# Designing a nanobody against a Lactococcus lactis RepB domain

The target was a RepB C-terminal domain-containing protein from Lactococcus lactis, possibly a single domain of it. Its site combined helices and loops, with hydrophobic side chains lying among charged ones.

Target sequence: MKSKYTTLLLENMLLSPFEMQDTKIMAGLQVHVYPLYDELKELRGLNSVKDHLSYVASRREEYSEHNIARYLKKAIEQYLPTVKRQDLNHE

Starting nanobody (VHH): EVQLVESGGGLVQPGRSLTLSCAASGSISSLDSMGWYRQAPGKQRELVAAISSVGTSYADSVKGRFTISRDNAKNSIYLQMNSLRPEDTALYYCARRGGEYPSPMYWGQGTQVTVSS

The two are predicted to dock like this:
């Protein structure tokens, strides 16, 4: 059950093949993270998802949260409102 | 403790090629991910290329010019860098994301690549 987001996480070294075997981590991604990246994709397209994942990958080791699903959830939850505010301000 | 040792950096003219090497002191498992990062002065460290059992990937800025590869017998990865540009100037780090919980990142000391006339 490998989604395109899981492939992007592997490509950015945000997720390892070892972590892919962890059902708790994968459930956290599927339930709490991927829907938020679907929302970003709808607002700004797939390239914006790729750009955000590349950005959070560059900063990943600055944070002590080991669970990648929790880390990504926090990161996209902080980013998505700023995208929505920018869209509203340009209407 | 896993150690990563990079080599192959240097000063080259634009348009030339270099091959970077990274040797790991211990066995690299099929559950590991390996990669090359770079950091130019005043910029954030960025992923250049990654390789794992799932495949390879590249930053858009290097696609078509750089190739990552792995030699399991030598516990090594390589970065073939062709058509080098001044913008490729950076300290290049080998990185390993361990195939273990919590999947820690291991870093080499870096090898300098300078592309200048």
């Amino acid at each position: 059950m490998k989604s395109k987001y899981t492939t992007l996480l592997l490509e950015n070294m945000l997720l390892s093949p070892f972590e892919m075997q962890d059902t708790k981590i994968m459930a956290g991604l599927q339930v709490h993270v991927y829907p938020l990246y679907d929302e970003l994709k709808e607002l700004r397209g797939l390239n914006s998802v790729k750009d955000h994942l590349s950005y959070v990958a560059s900063r990943r080791e600055e944070y002590s949260e080991h669970n990648i699903a929790r880390y990504l959830k926090k990161a996209i939850e902080q980013y998505l409102p700023t995208v929505k505010r920018q869209d509203l301000n340009h209407e | 403790e896993v150690q990563l040792v990079e080599s192959g950096g240097g000063l080259v003219q634009p348009g030339r090629s270099l091959t970077l090497s990274c040797a790991a002191s211990g066995s690299i498992s099929s559950l590991d991910s390996m990669g090359w990062y770079r950091q130019a002065p005043g910029k954030q460290r960025e992923l250049v290329a990654a390789i794992s059992s799932v495949g390879t990937s590249y930053a858009d800025s290097v696609k078509g010019r750089f190739t990552i590869s792995r030699d399991n017998a030598k516990n090594s990865i390589y970065l073939q860098m062709n058509s080098l540009r001044p913008e490729d100037t950076a300290l290049y780090y080998c990185a390993r994301r361990g195939g273990e919980y919590p999947s820690p990142m291991y870093w080499g000391q870096g090898t300098q690549v300078t592309v200048s006339s």

Structures and changes in binding were all predicted by computer, and none was measured. Numbering is sequential along each chain, without an antibody scheme, and residues are the binder's unless marked as the target's.

At the start, Tyr37, Leu47, Ala50, Arg97 and Met105 surrounded target Met13, while Leu31 and Tyr101 lay against target Phe18. Each trial was built on the best design so far and compared with it.

## Trial 1: serine 30 to arginine, glycine 99 to asparagine

Predicted binding was reduced by these swaps. Asn99 in CDR3 gained a hydrogen bond to the backbone of target Phe18, but Arg30 in CDR1 found no steady partner. Leu31 came away from target Phe18 and Arg97 stopped packing against target Met13, losses that may have outweighed the new bond.

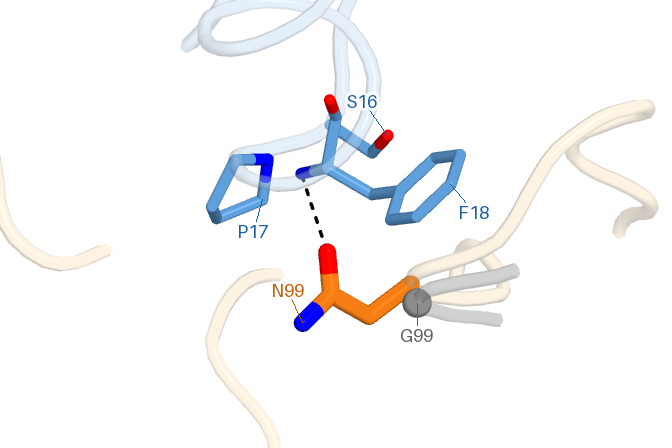
Glycine 99 to asparagine beside target Pro17 and Phe18, with the old residue gray, the new orange and the target blue. Throughout, dashed lines are the polar contacts of just the one model drawn; the description keeps to bonds found in a majority of the models.

## Trial 2: serine 30 to phenylalanine, arginine 97 to tyrosine

This pair ranked far lower. Ser30 had only grazed the target, whereas Arg97 in CDR3 had hydrogen-bonded to the backbone of target Met13. The variant could not be placed reliably, so its contacts were unknown.

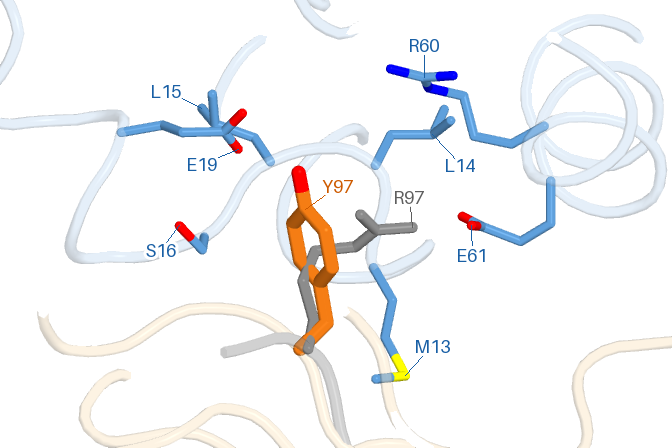
Arginine 97 to tyrosine, overlaid on the earlier pose, near target Met13 and Glu19.

## Trial 3: leucine 31 to glutamine, proline 104 to arginine

Predicted binding was essentially unchanged, and the starting design stayed. Gln31 in CDR1 kept leucine's contact with target Phe18 but lost target Pro17. In CDR3, Arg104 reached target His66, where proline had made no lasting contact. Gains and losses may have cancelled.

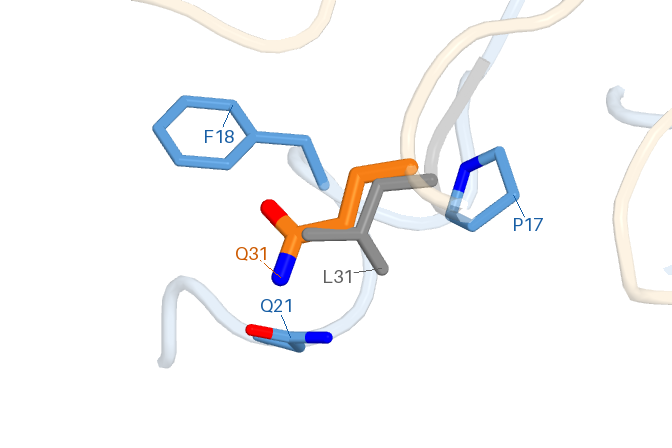
Leucine 31 to glutamine near target Pro17, Phe18 and Gln21.

## Trial 4: leucine 31 to isoleucine, proline 102 to arginine

The predicted effect was strongly negative. Leu31 had rested on target Pro17 and Phe18, and Pro102 in CDR3 on target His66. No trustworthy complex emerged to show which swap mattered.

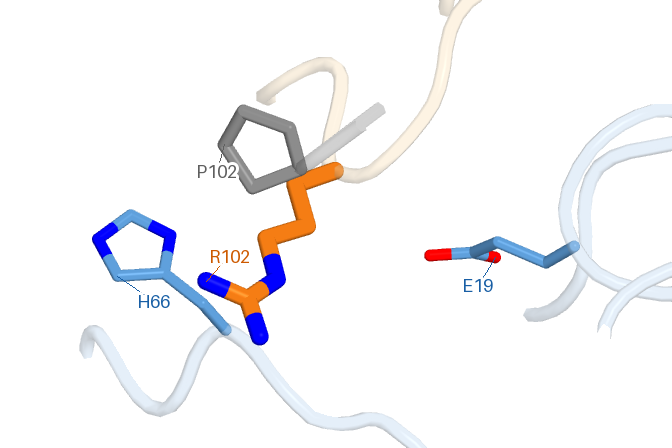
Proline 102 to arginine near target Glu19 and His66.

## Trial 5: tyrosine 101 to arginine, proline 104 to arginine

Predicted affinity rose, and both CDR3 swaps were kept. Arg101 lay against target Phe18 as tyrosine had, while position 104 still had no steady partner. The gains appeared elsewhere: Leu31 formed a backbone-to-backbone hydrogen bond with target Phe18 and touched target Gln21, and Arg97 reached target Leu14. Although Arg97 and Ser103 lost hydrogen bonds, the loops may have settled more favorably overall.

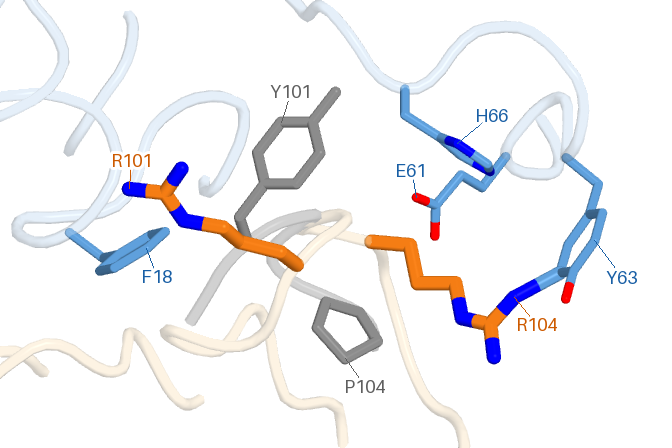
Tyrosine 101 to arginine and proline 104 to arginine, with target Phe18 and His66.

## Trial 6: aspartate 32 to asparagine, serine 33 to glutamine

These CDR1 swaps underperformed in silico. Gln33 traded serine's contact with target Ser16 for target Met13 and a hydrogen bond to the backbone of target Leu10. Asn32 made no lasting contact. Neighboring Leu31 lost both its recent gains, which may explain the decline.

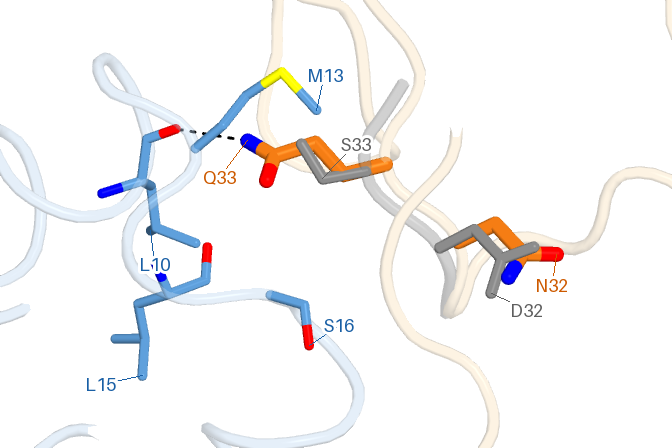
Aspartate 32 to asparagine and serine 33 to glutamine, with target Leu10 and Met13.

## Trial 7: arginine 104 to phenylalanine

With this swap, predicted affinity fell. Neither side chain steadily touched the target, though Leu31 lost its contact with target Gln21. The contacts left the preference for arginine largely unexplained.

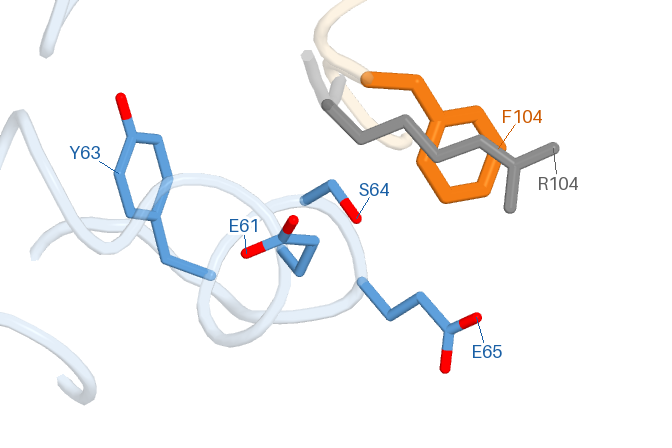
Arginine 104 to phenylalanine, with target Glu61, Tyr63 and Glu65.

## Trial 8: serine 33 to asparagine

This swap improved predicted binding and was carried forward. Asn33 retained target Ser16, added target Met13 and hydrogen-bonded to the backbone of target Leu10 and Leu15. An amide can both donate and accept hydrogen bonds, and asparagine's length probably suited this stretch. The longer glutamine had made only part of that network, though alongside a second swap.

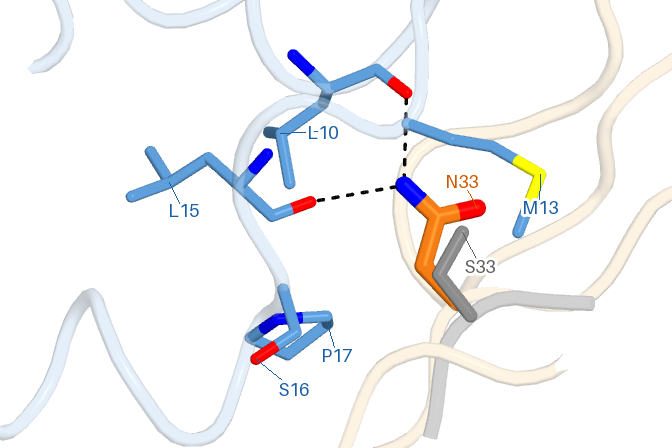
Serine 33 to asparagine among target Leu10, Met13, Leu15 and Ser16.

## Trial 9: arginine 97 to tyrosine, proline 102 to methionine

Predicted affinity fell sharply. Arg97 had by now been lying along target Met13, Leu14 and Leu15 and forming a salt bridge with target Glu19. Tyrosine could not supply that charge, a plausible cost, but the variant's placement was too uncertain to interpret.

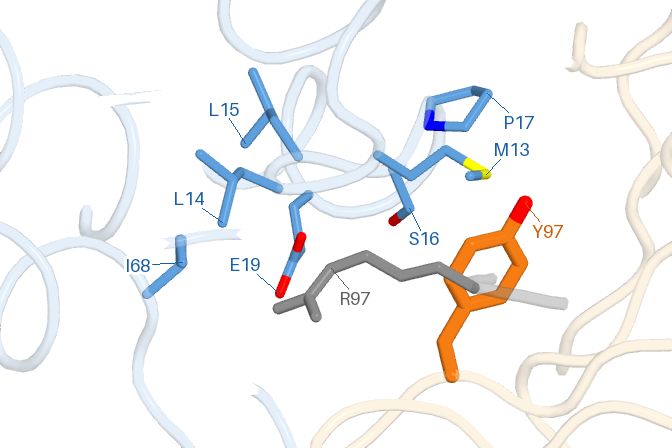
Arginine 97 to tyrosine near target Met13, Leu15 and Glu19.

## Trial 10: arginine 97 to phenylalanine, glycine 98 to histidine

This CDR3 variant ranked far below the best design so far. It removed the charge paired with target Glu19 and enlarged a glycine that had skimmed target Ser16 and Phe18. Without a dependable structure, either explanation remained possible.

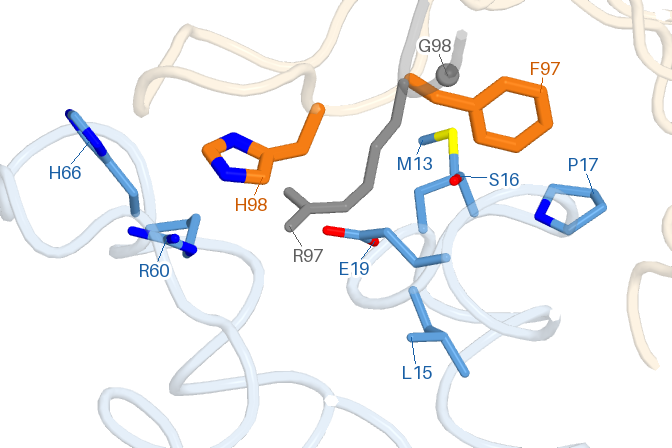
Arginine 97 to phenylalanine and glycine 98 to histidine, with target Ser16 and Glu19.

## Trial 11: glycine 99 to methionine, proline 102 to glycine

Together these greatly reduced predicted binding. Met99 settled on target Pro17 and Phe18, while Leu31 lost both contacts and its backbone hydrogen bond, suggesting competition for one surface. Gly102 only brushed target Glu19 and may also have loosened CDR3.

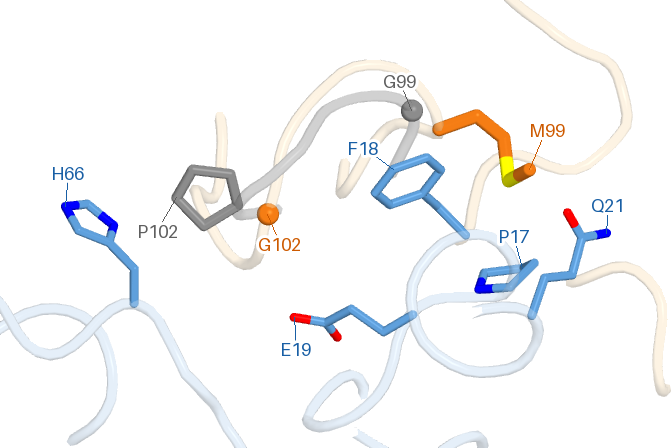
Glycine 99 to methionine and proline 102 to glycine, with target Pro17, Phe18 and Glu19.

## Trial 12: arginine 96 to histidine, glycine 99 to tyrosine

The pair underperformed by a wide margin in silico. In CDR3, Arg96 had only grazed target Met13, and Gly99 target Phe18. The variant had no reliable binding geometry, leaving the cause open.

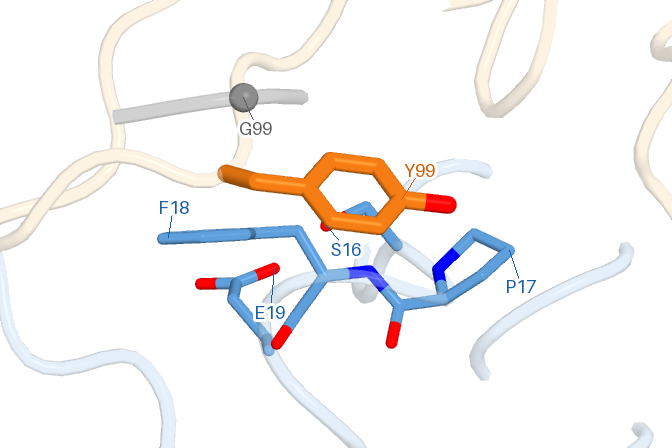
Glycine 99 to tyrosine, overlaid on the earlier pose, near target Pro17 and Phe18.

## Trial 13: arginine 97 to serine, proline 102 to isoleucine

The predicted effect was negative. Ser97 made only glancing contact with target Met13 and Ser16, giving up arginine's packing and salt bridge, a likely cost. Ile102 hardly met target His66, much like proline, and Arg101 left target Phe18.

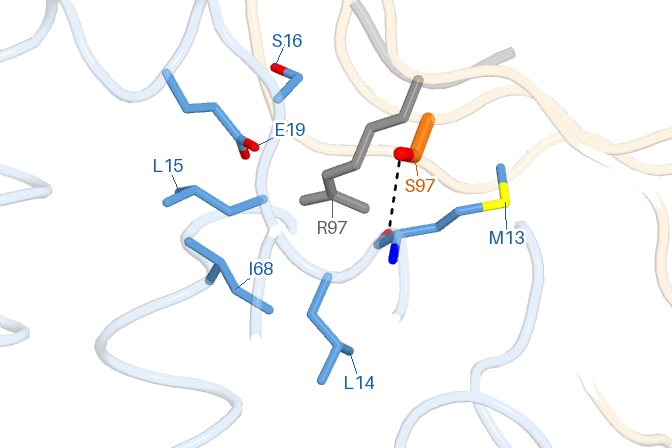
Arginine 97 to serine near target Met13, Ser16 and Glu19.

## Trial 14: arginine 97 to lysine, proline 102 to leucine

This combination ranked lower. Lys97 preserved the packing and salt bridge, and Leu102 reached target Phe18 and Ile25. However, lysine sat close to the positive target Arg60, and Arg101 again left target Phe18. Either change could have contributed.

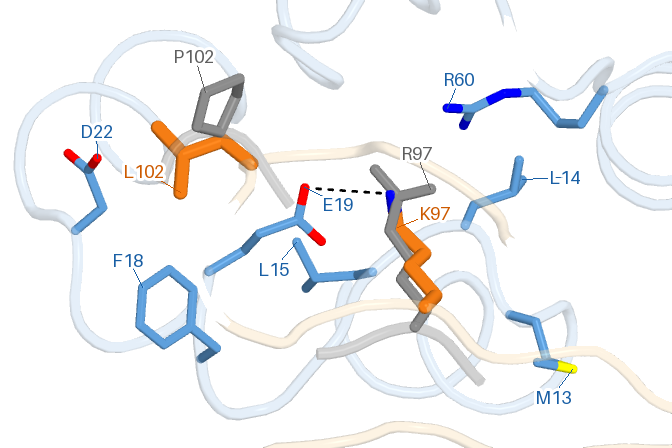
Arginine 97 to lysine and proline 102 to leucine, with target Phe18, Glu19 and Arg60.

## Trial 15: arginine 97 to tyrosine

On its own, this swap cut predicted affinity steeply. Tyr97 packed broadly and hydrogen-bonded to target Glu19 and Arg60, but the salt bridge was gone, the nanobody shifted and Leu31 lost its hold on target Phe18. The ring apparently fitted at the expense of the surrounding interface.

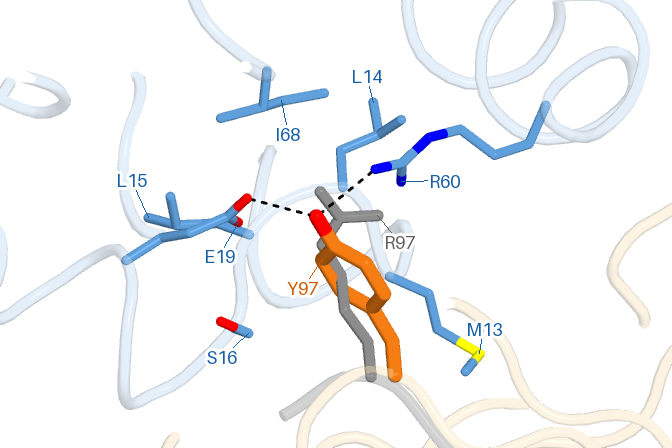
Arginine 97 to tyrosine among target Met13, Glu19 and Arg60.

## Trial 16: glycine 55 to valine, glutamate 100 to isoleucine

This variant ranked higher, and both swaps were retained. In CDR2, where Gly55 had lacked a partner, Val55 nestled against target Leu10 and Glu11. Ile100 in CDR3 only skimmed target Phe18, as glutamate had. Ser103 gained contact with target Phe18, and framework Arg45 moved away from the like-charged target Arg60. Added packing and less repulsion may have helped, but neither swap was tested alone.

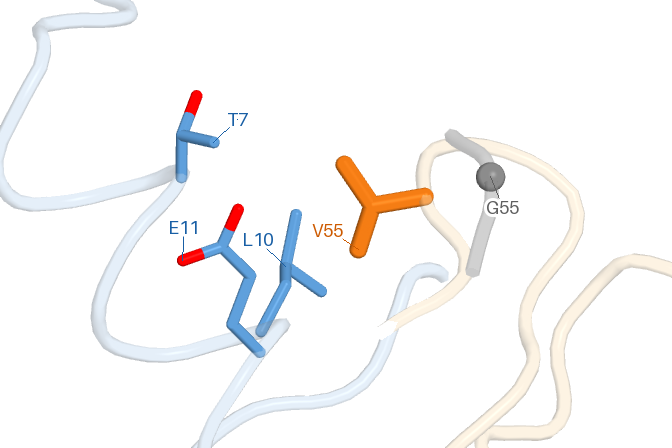
Glycine 55 to valine beside target Thr7, Leu10 and Glu11.

## Trial 17: arginine 96 to tyrosine

Predicted binding was much reduced. Both side chains scarcely reached target Met13, yet Arg101 and Ser103 lost target Phe18, and Leu31 lost target Gln21. Arg96 may therefore have acted indirectly, by supporting the shape of CDR3.

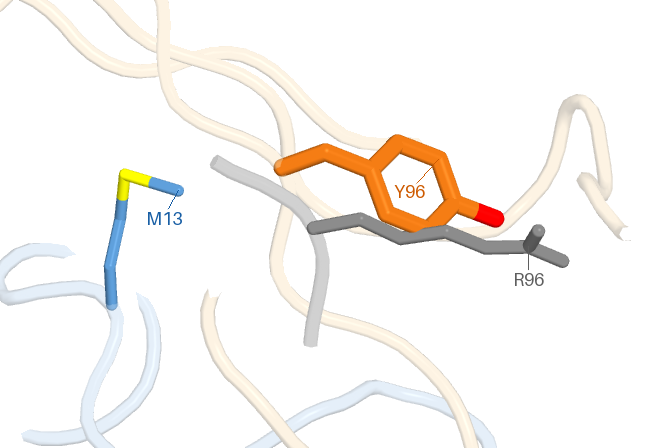
Arginine 96 to tyrosine near target Met13.

## The final design

The design from trial 16 was the best overall, ranking far above the start with a confidently predicted interface. Its new residues were Asn33, Val55, Ile100, Arg101 and Arg104.

Final sequence: EVQLVESGGGLVQPGRSLTLSCAASGSISSLDNMGWYRQAPGKQRELVAAISSVVTSYADSVKGRFTISRDNAKNSIYLQMNSLRPEDTALYYCARRGGIRPSRMYWGQGTQVTVSS

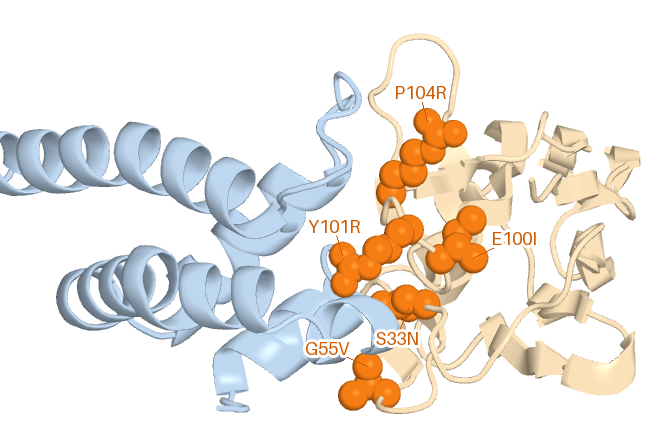
The final complex, with the target pale blue, the binder pale orange and the changed side chains as orange spheres.

## What this target wants from a binder

The predictions favored enclosing target Met13 with largely hydrophobic side chains, from framework Tyr37 and Leu47 together with Ala50, Ala95 and Met105. They also favored Leu31 against target Pro17 and Phe18, and a short amide at position 33 to bond with the target's backbone. Position 97 was best served by arginine, combining a long packing surface with a charge for target Glu19.

Arginine also outranked an aromatic residue at positions 96 and 104, despite little direct contact. Hydrophobic Val55 and Ile100 were favored as a pair, and Arg101 was only introduced alongside Arg104.

The predictions argued against aromatic rings at position 97 and, less certainly because the swaps came in pairs, against enlarging Gly99 or replacing Pro102. New contacts did not pay off when Leu31 or Arg101 came away from target Phe18.